# Shaping a minibinder against a pectate lyase

The target is a pectate lyase from the fungal group Pleosporineae, and the sequence used here may be just one domain of it. The binder is a helical miniprotein of 72 residues.

Target sequence: MKASIIASTLALASSALAYPGAAPPTPLFTIQLANDISGANAIRSVPANGIANTFINVFANTVLVKGGVIMATSLQNVAPGGTNINCVVNKADGTFVGNVNNQKTFLDLDGIEGRAVEVDASAFTIKCNPQ

Starting binder: QLSLEEFIEFFKEAIKISKNEEQKEFIIFMAERFLKTGNVKDLKKHLIHLKIRFGKENKELKKFFEDFLKKI

This is the structural model for those sequences.
Amino acid sequence: MKASIIASTLALASSALAYPGAAPPTPLFTIQLANDISGANAIRSVPANGIANTFINVFANTVLVKGGVIMATSLQNVAPGGTNINCVVNKADGTFVGNVNNQKTFLDLDGIEGRAVEVDASAFTIKCNPQ
Amino acid sequence: QLSLEEFIEFFKEAIKISKNEEQKEFIIFMAERFLKTGNVKDLKKHLIHLKIRFGKENKELKKFFEDFLKKI
Repeated sequence: MKASIIASTLALASSALAYPGAAPPTPLFTIQLANDISGANAIRSVPANGIANTFINVFANTVLVKGGVIMATSLQNVAPGGTNINCVVNKADGTFVGNVNNQKTFLDLDGIEGRAVEVDASAFTIKCNPQ
Repeated sequence: QLSLEEFIEFFKEAIKISKNEEQKEFIIFMAERFLKTGNVKDLKKHLIHLKIRFGKENKELKKFFEDFLKKI
């Protein structure tokens, strides 16, 4: 019984405390970015906090990044359900690319129906909000 | 207008003619999305992308997807 008392006193420091009236945690939106030409893909989560994040930052350190560039064909909501979240994808210049949510789960990044064409999505942004 | 049974039979056959686990996993993933949402427009886009992704290595799957795309 000699070591168990010391270990118990050190374990208490990691407890999270919540006060009444604390803001609820920001929900996460989980997405797959894919390049259906190269075969690369990656899955990441973004917070539904209304802040725009670039694809190069969201998908940093994934197989999608080649020479500092992300070439992609599609973006998907991989976990539809739960909190209604809508995510807007824009080009760097603010041009609307499309959206994904619980009901619209697949976004073709070139915007042309009937095609799967690579685009440089490095500077595309995703911005997610609860509905 | 295809019935739910016709969609399920399509996914089952697509899985049967897949050549490896990656193809099966992507098809199952696509099927789950469609069955949860009922969104035929998204299914059509997803099929086009998987046709491009796997069509060179699996010509039977490519043709099967092309034929189904004509029905939806």

The site lies across several target strands and their loops. It offers polar side chains such as Q32 and Q76, the acidic D36 and D108, and nonpolar surface at V78, P80 and F106. The binder meets it with its second and third helices and the loop between them.

All structures and binding outcomes here are computed, not measured. Each round is compared with the baseline, meaning the best design so far.

## Round 1: R33K+N39I

True or false: R33K+N39I is predicted to bind less tightly than the baseline? True, and by a wide margin.

In the starting binder, R33 on helix 2 hydrogen-bonds to the backbone of target N77 and V78 and rests against V78 and P80. The binder's loop residue N39 bonds to the backbone of target Q103. The variant cannot be placed reliably on the target. Lysine has fewer hydrogen-bond donors than arginine and an isoleucine side chain has none, so either substitution could be responsible.

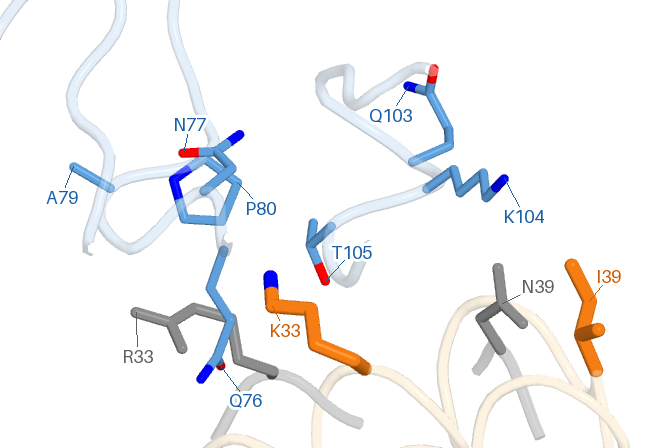
R33K+N39I near target N77, P80 and Q103, with old side chains gray, new ones orange and target residues blue. Only one of the repeated predictions is pictured each time, with dashes for its possible hydrogen bonds; the text follows the consensus of the predictions, so the two can differ.

## Round 2: R53K

Consider R53K. Does it raise, lower or preserve predicted binding? It lowers it sharply.

Binder R53, on helix 3, forms a salt bridge with target D36, lies against D36 and G39, and hydrogen-bonds to the G39 backbone. With lysine, no dependable binding position emerges. The charge is unchanged, which suggests that arginine's broad, flat guanidinium group matters too.

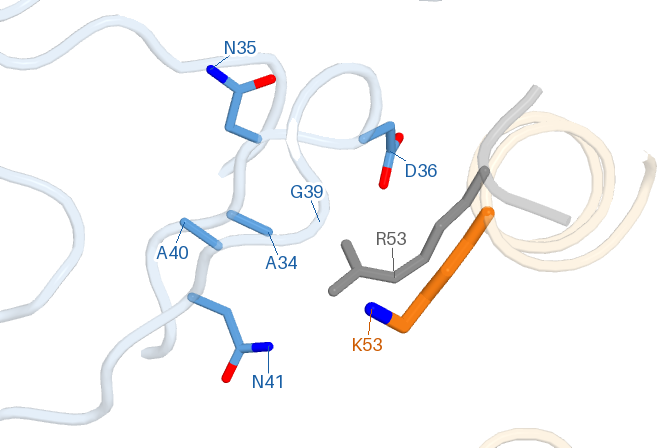
R53K beside target D36, G39 and N41.

## Round 3: F26Q+R33N

Is F26Q+R33N a gain, a loss or neutral for predicted binding? A gain, and it becomes the baseline.

On binder helix 2, F26 only grazes target N41, whereas Q26 hydrogen-bonds to target Q32. Binder N33 keeps arginine's bond to the target N77 backbone and its contact with P80, gives up V78, and both touches and bonds to T105. Elsewhere, binder F29 gains contact with target I43, while binder R53 loses target G39. Both new amides find polar partners, a plausible source of the gain, but their contributions cannot be separated.

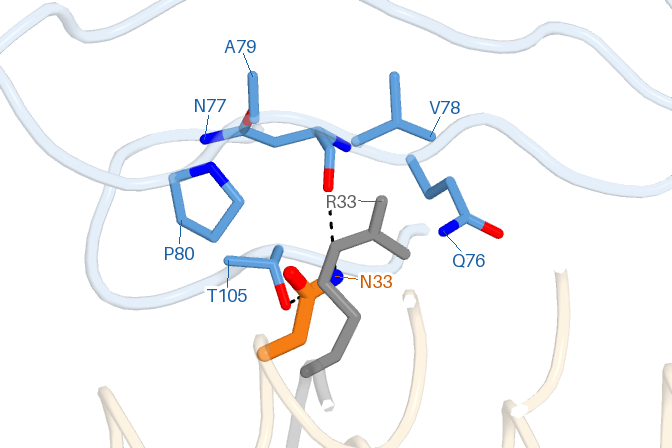
The R33N substitution with target N77, P80 and T105.

## Round 4: R53I

True or false: R53I weakens predicted binding? True, severely.

In the new baseline, binder R53 keeps its salt bridge to target D36 and lies against D36 and N41. Isoleucine is short, branched and nonpolar, with nothing to offer a carboxylate. The variant has no trustworthy placement, as might be expected if that salt bridge helps hold the binder in position.

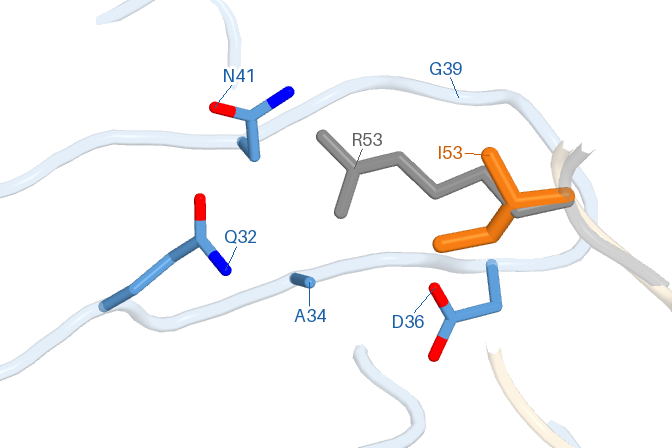
R53I, laid onto the earlier design's pose, near target D36 and N41.

## Round 5: R53Y

What does R53Y do to predicted binding? It lowers it greatly.

Tyrosine gives the binder a large, flat side chain with a hydroxyl, but it cannot replace arginine's salt bridge to target D36. The binding position is again uncertain, so bulk and a hydrogen-bond donor appear insufficient.

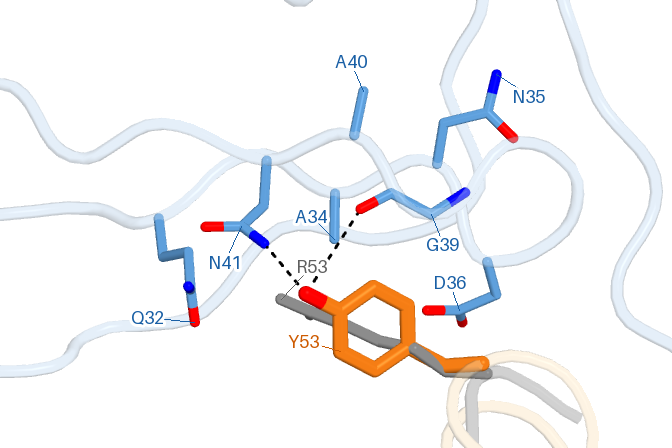
R53Y with target D36, G39 and N41.

## Round 6: R53Q

Does R53Q count as a predicted gain, loss or neutral change? A large loss.

Glutamine is flexible and can hydrogen-bond, but it is shorter than arginine and uncharged. This variant also fails to settle convincingly on the target. Together with the lysine result, this suggests that target D36 and its neighbours call for both arginine's charge and its shape.

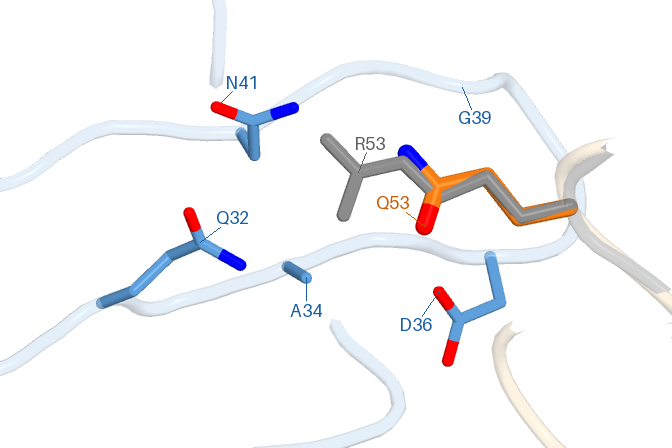
R53Q near target D36 and N41.

## Round 7: I52A

True or false: I52A is expected to bind less tightly than the baseline? False; it is expected to bind more tightly and is carried forward.

Binder I52, on helix 3, rests against target A116, while alanine only brushes A116 and D36. The neighbouring binder R53, however, gains a backbone-to-backbone hydrogen bond with target D36 and recovers its bond to the G39 backbone. Removing bulk may let this stretch of helix sit closer to the target.

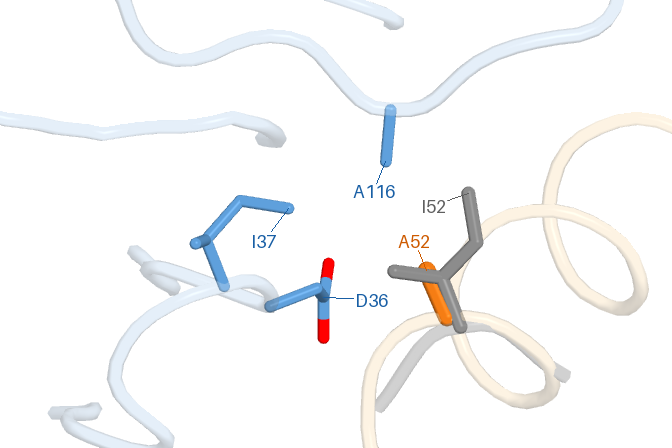
I52A beside target D36, I37 and A116.

## Round 8: E21A

Consider E21A. Does predicted binding rise, fall or hold? It holds about level, and the baseline stays.

Position 21 on binder helix 2 has no lasting contact with the target as either glutamate or alanine. Its charge appears to matter little to the interface.

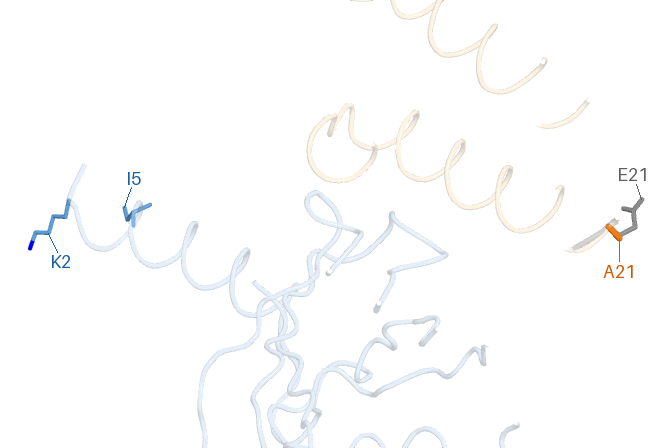
E21A with target K2 and I5.

## Round 9: E22D+Q26I

How should E22D+Q26I be classed for predicted binding: gain, loss or neutral? As a heavy loss.

Both positions lie on binder helix 2. E22 only skims target G39 and N41, while Q26 hydrogen-bonds to target Q32. The variant has no reliable placement. Isoleucine cannot make the Q32 bond, but aspartate is shorter than glutamate and less suited to a helix, so the cause remains open.

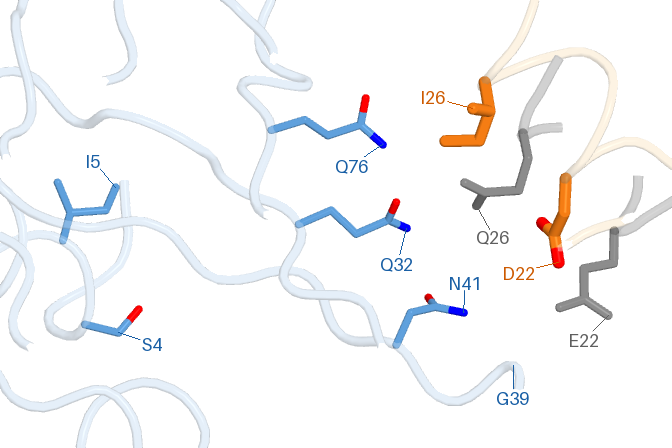
E22D+Q26I with target Q32, G39 and N41.

## Round 10: R53K

True or false: R53K, now made on the baseline carrying I52A, reduces predicted binding? True, and the drop is large.

This time the contacts can be compared. Binder K53 keeps the salt bridge and backbone bond with target D36, as well as the bond to the G39 backbone. It loses arginine's close fit against G39 and its hydrogen bond to target N41. A salt bridge alone therefore seems insufficient, perhaps because guanidinium can engage more of the surrounding surface than lysine's amine can.

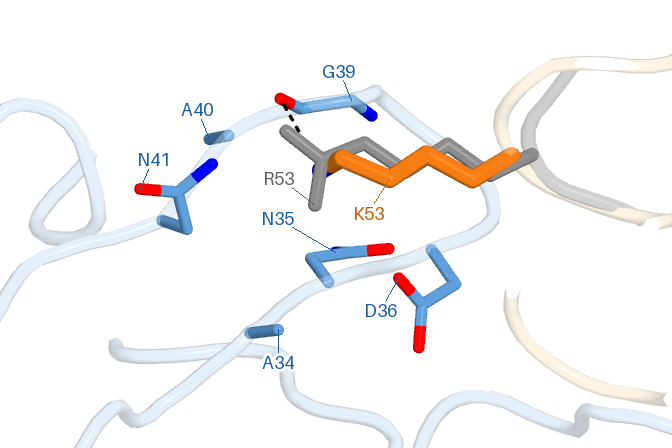
R53K among target D36, G39 and N41.

## Round 11: H46R

Does H46R raise, lower or preserve predicted binding? It lowers it.

In the baseline, H46 on binder helix 3 lies against target Q76 and F106. Arginine keeps those contacts and adds hydrogen bonds to Q76 and T105, but binder R53 loses its bond to the target G39 backbone. The longer side chain may disturb the seating of the helix enough to outweigh its new bonds.

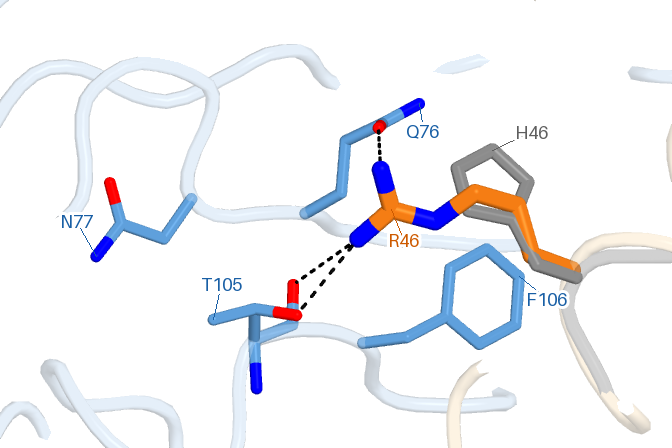
H46R beside target Q76, T105 and F106.

## Round 12: N20F

Is N20F a gain, a loss or neutral in the prediction? A loss.

Neither residue at this binder loop position contacts the target consistently. Even so, binder H46 loses contact with target Q76, and binder R53 loses its bond to the G39 backbone. Binder K45 also moves away from target K104, whose charge is the same, with no net benefit. The effect seems indirect, perhaps through a change in the loop's shape.

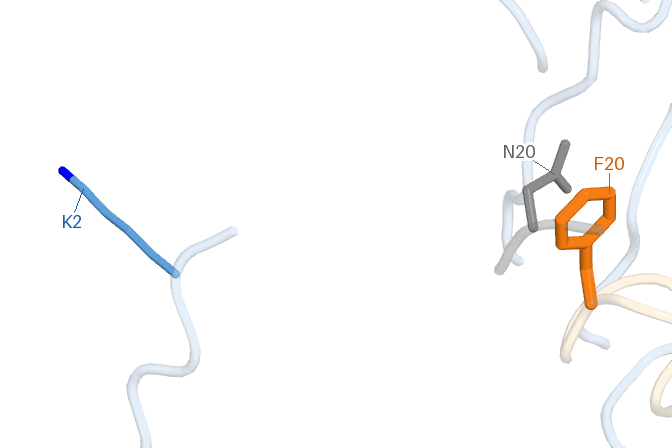
N20F with target K2.

## Round 13: E25D

True or false: E25D binds less tightly in the model? True.

Position 25 on binder helix 2 has no steady target partner before or after, though binder H46 loses contact with target Q76. The contacts do not really explain the decline; aspartate's lower helix propensity is one possibility.

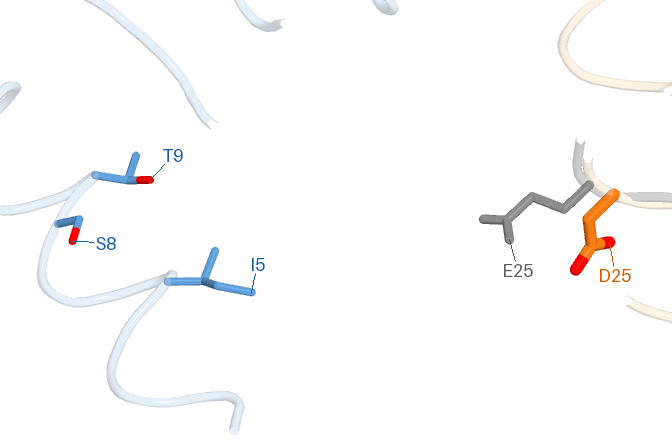
E25D with target I5, S8 and T9.

## Round 14: I48V

Consider I48V. What happens to predicted binding? It is roughly preserved, and the baseline keeps I48.

On binder helix 3, both isoleucine and valine nestle against target G114 and R115. The slightly smaller branched side chain seems to cover this loop adequately.

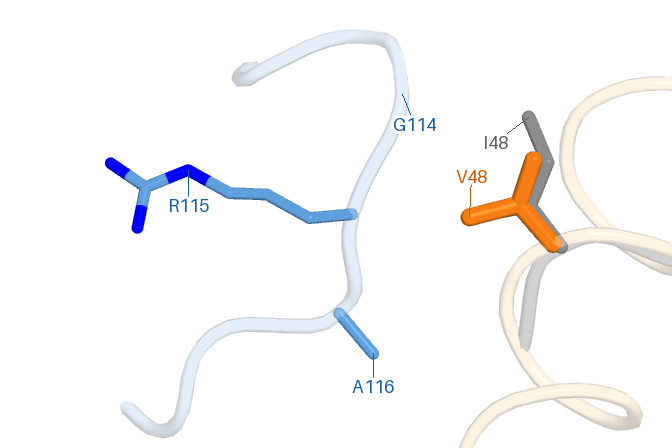
I48V against target G114, R115 and A116.

## Round 15: D42W

Gain, loss or neutral: what is predicted for D42W? A loss.

D42, on binder helix 3, hydrogen-bonds to the backbone of target T105 and touches F106. Tryptophan leans on target K104 instead, and the binder shifts. Binder E22 now bonds to target N41, binder K36 bonds to the N102 backbone, and binder H49 reaches S74. However, binder F29 loses target I43, and binder N33 loses N77 and P80. The bulky ring probably forces a less favorable fit than the small hydrogen-bond acceptor allows.

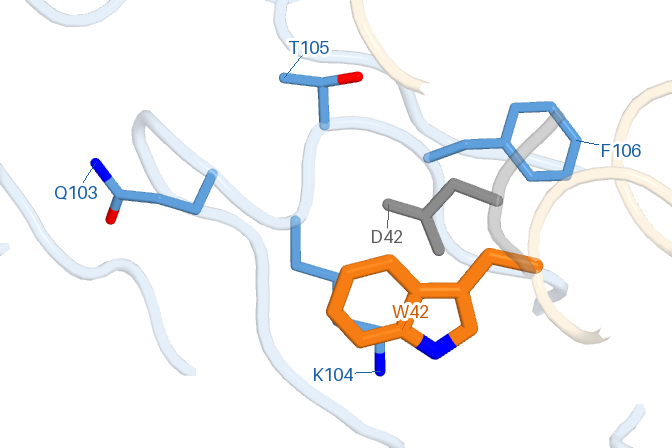
D42W beside target K104, T105 and F106.

## Round 16: Q26L

True or false: Q26L is predicted to bind less tightly than the baseline? True, far less tightly.

Leucine cannot make binder Q26's hydrogen bond to target Q32 and finds no stable contact of its own. Binder F29 trades target I43 for Q76, and binder N33 loses T105. This single substitution suggests that the glutamine helps align helix 2, which fits the results with phenylalanine and isoleucine, although those came with other changes.

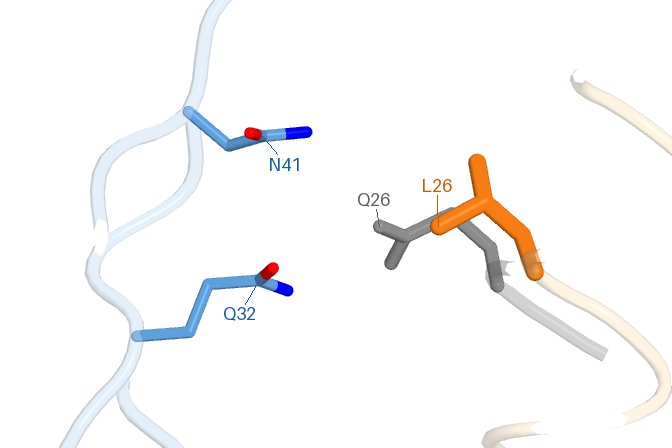
Q26L near target Q32 and N41.

## Round 17: H46N

Does H46N raise, lower or preserve predicted binding? It raises it greatly, and the variant becomes the baseline.

Binder H46 lies against target Q76 and F106. Asparagine keeps the F106 contact and hydrogen-bonds to Q76, while binder N33 loses its contact with target P80. Arginine also bonds to Q76 yet fares worse, so the bond cannot be the whole explanation. A compact, neutral amide may supply it without crowding the interface.

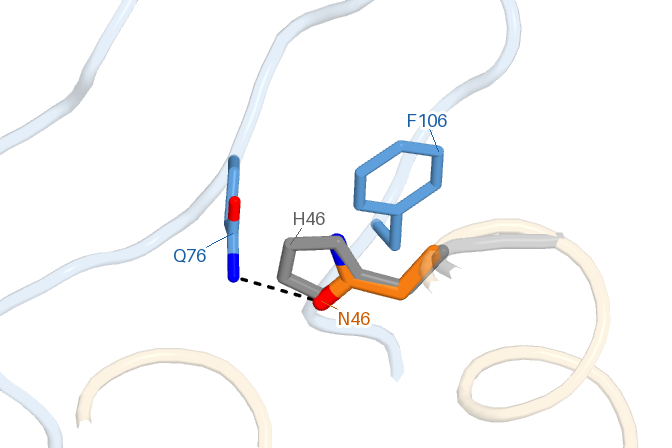
H46N beside target Q76 and F106.

## What the predictions favor

The best design overall carries F26Q+R33N+H46N+I52A. It is predicted to bind far better than the starting binder, and its interface is modelled with confidence.

Final binder: QLSLEEFIEFFKEAIKISKNEEQKEQIIFMAENFLKTGNVKDLKKNLIHLKARFGKENKELKKFFEDFLKKI

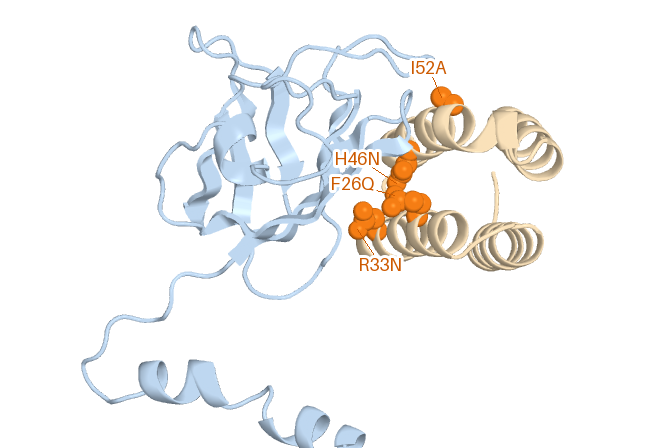
The final complex, with the target pale blue, the binder pale orange and side chains that differ from the start shown as orange spheres.

On binder helix 3, the predictions favor arginine at 53, paired with target D36, and a small residue beside it at 52. They favor a compact amide at 46 for target Q76 and aspartate at 42 for the T105 backbone. Either isoleucine or valine serves at 48.

On helix 2, they favor glutamine at 26, facing target Q32. Binder N33 bonds to target N77 and T105, and binder N39 in the loop bonds to Q103, though neither position is tested alone. Binder F29 covers target I43 and V78, binder K36 meets P80, and binder H49 bonds to D36 and touches F106; these three contribute contacts but are never varied.

The predictions argue against replacing binder R53, even with lysine, against nonpolar residues at 26, and against large side chains at 42 or 46. Positions without target contacts also deserve care, since N20F and E25D both weaken predicted binding. Overall, this target appears to want well-placed polar groups on side chains sized to let both helices sit close.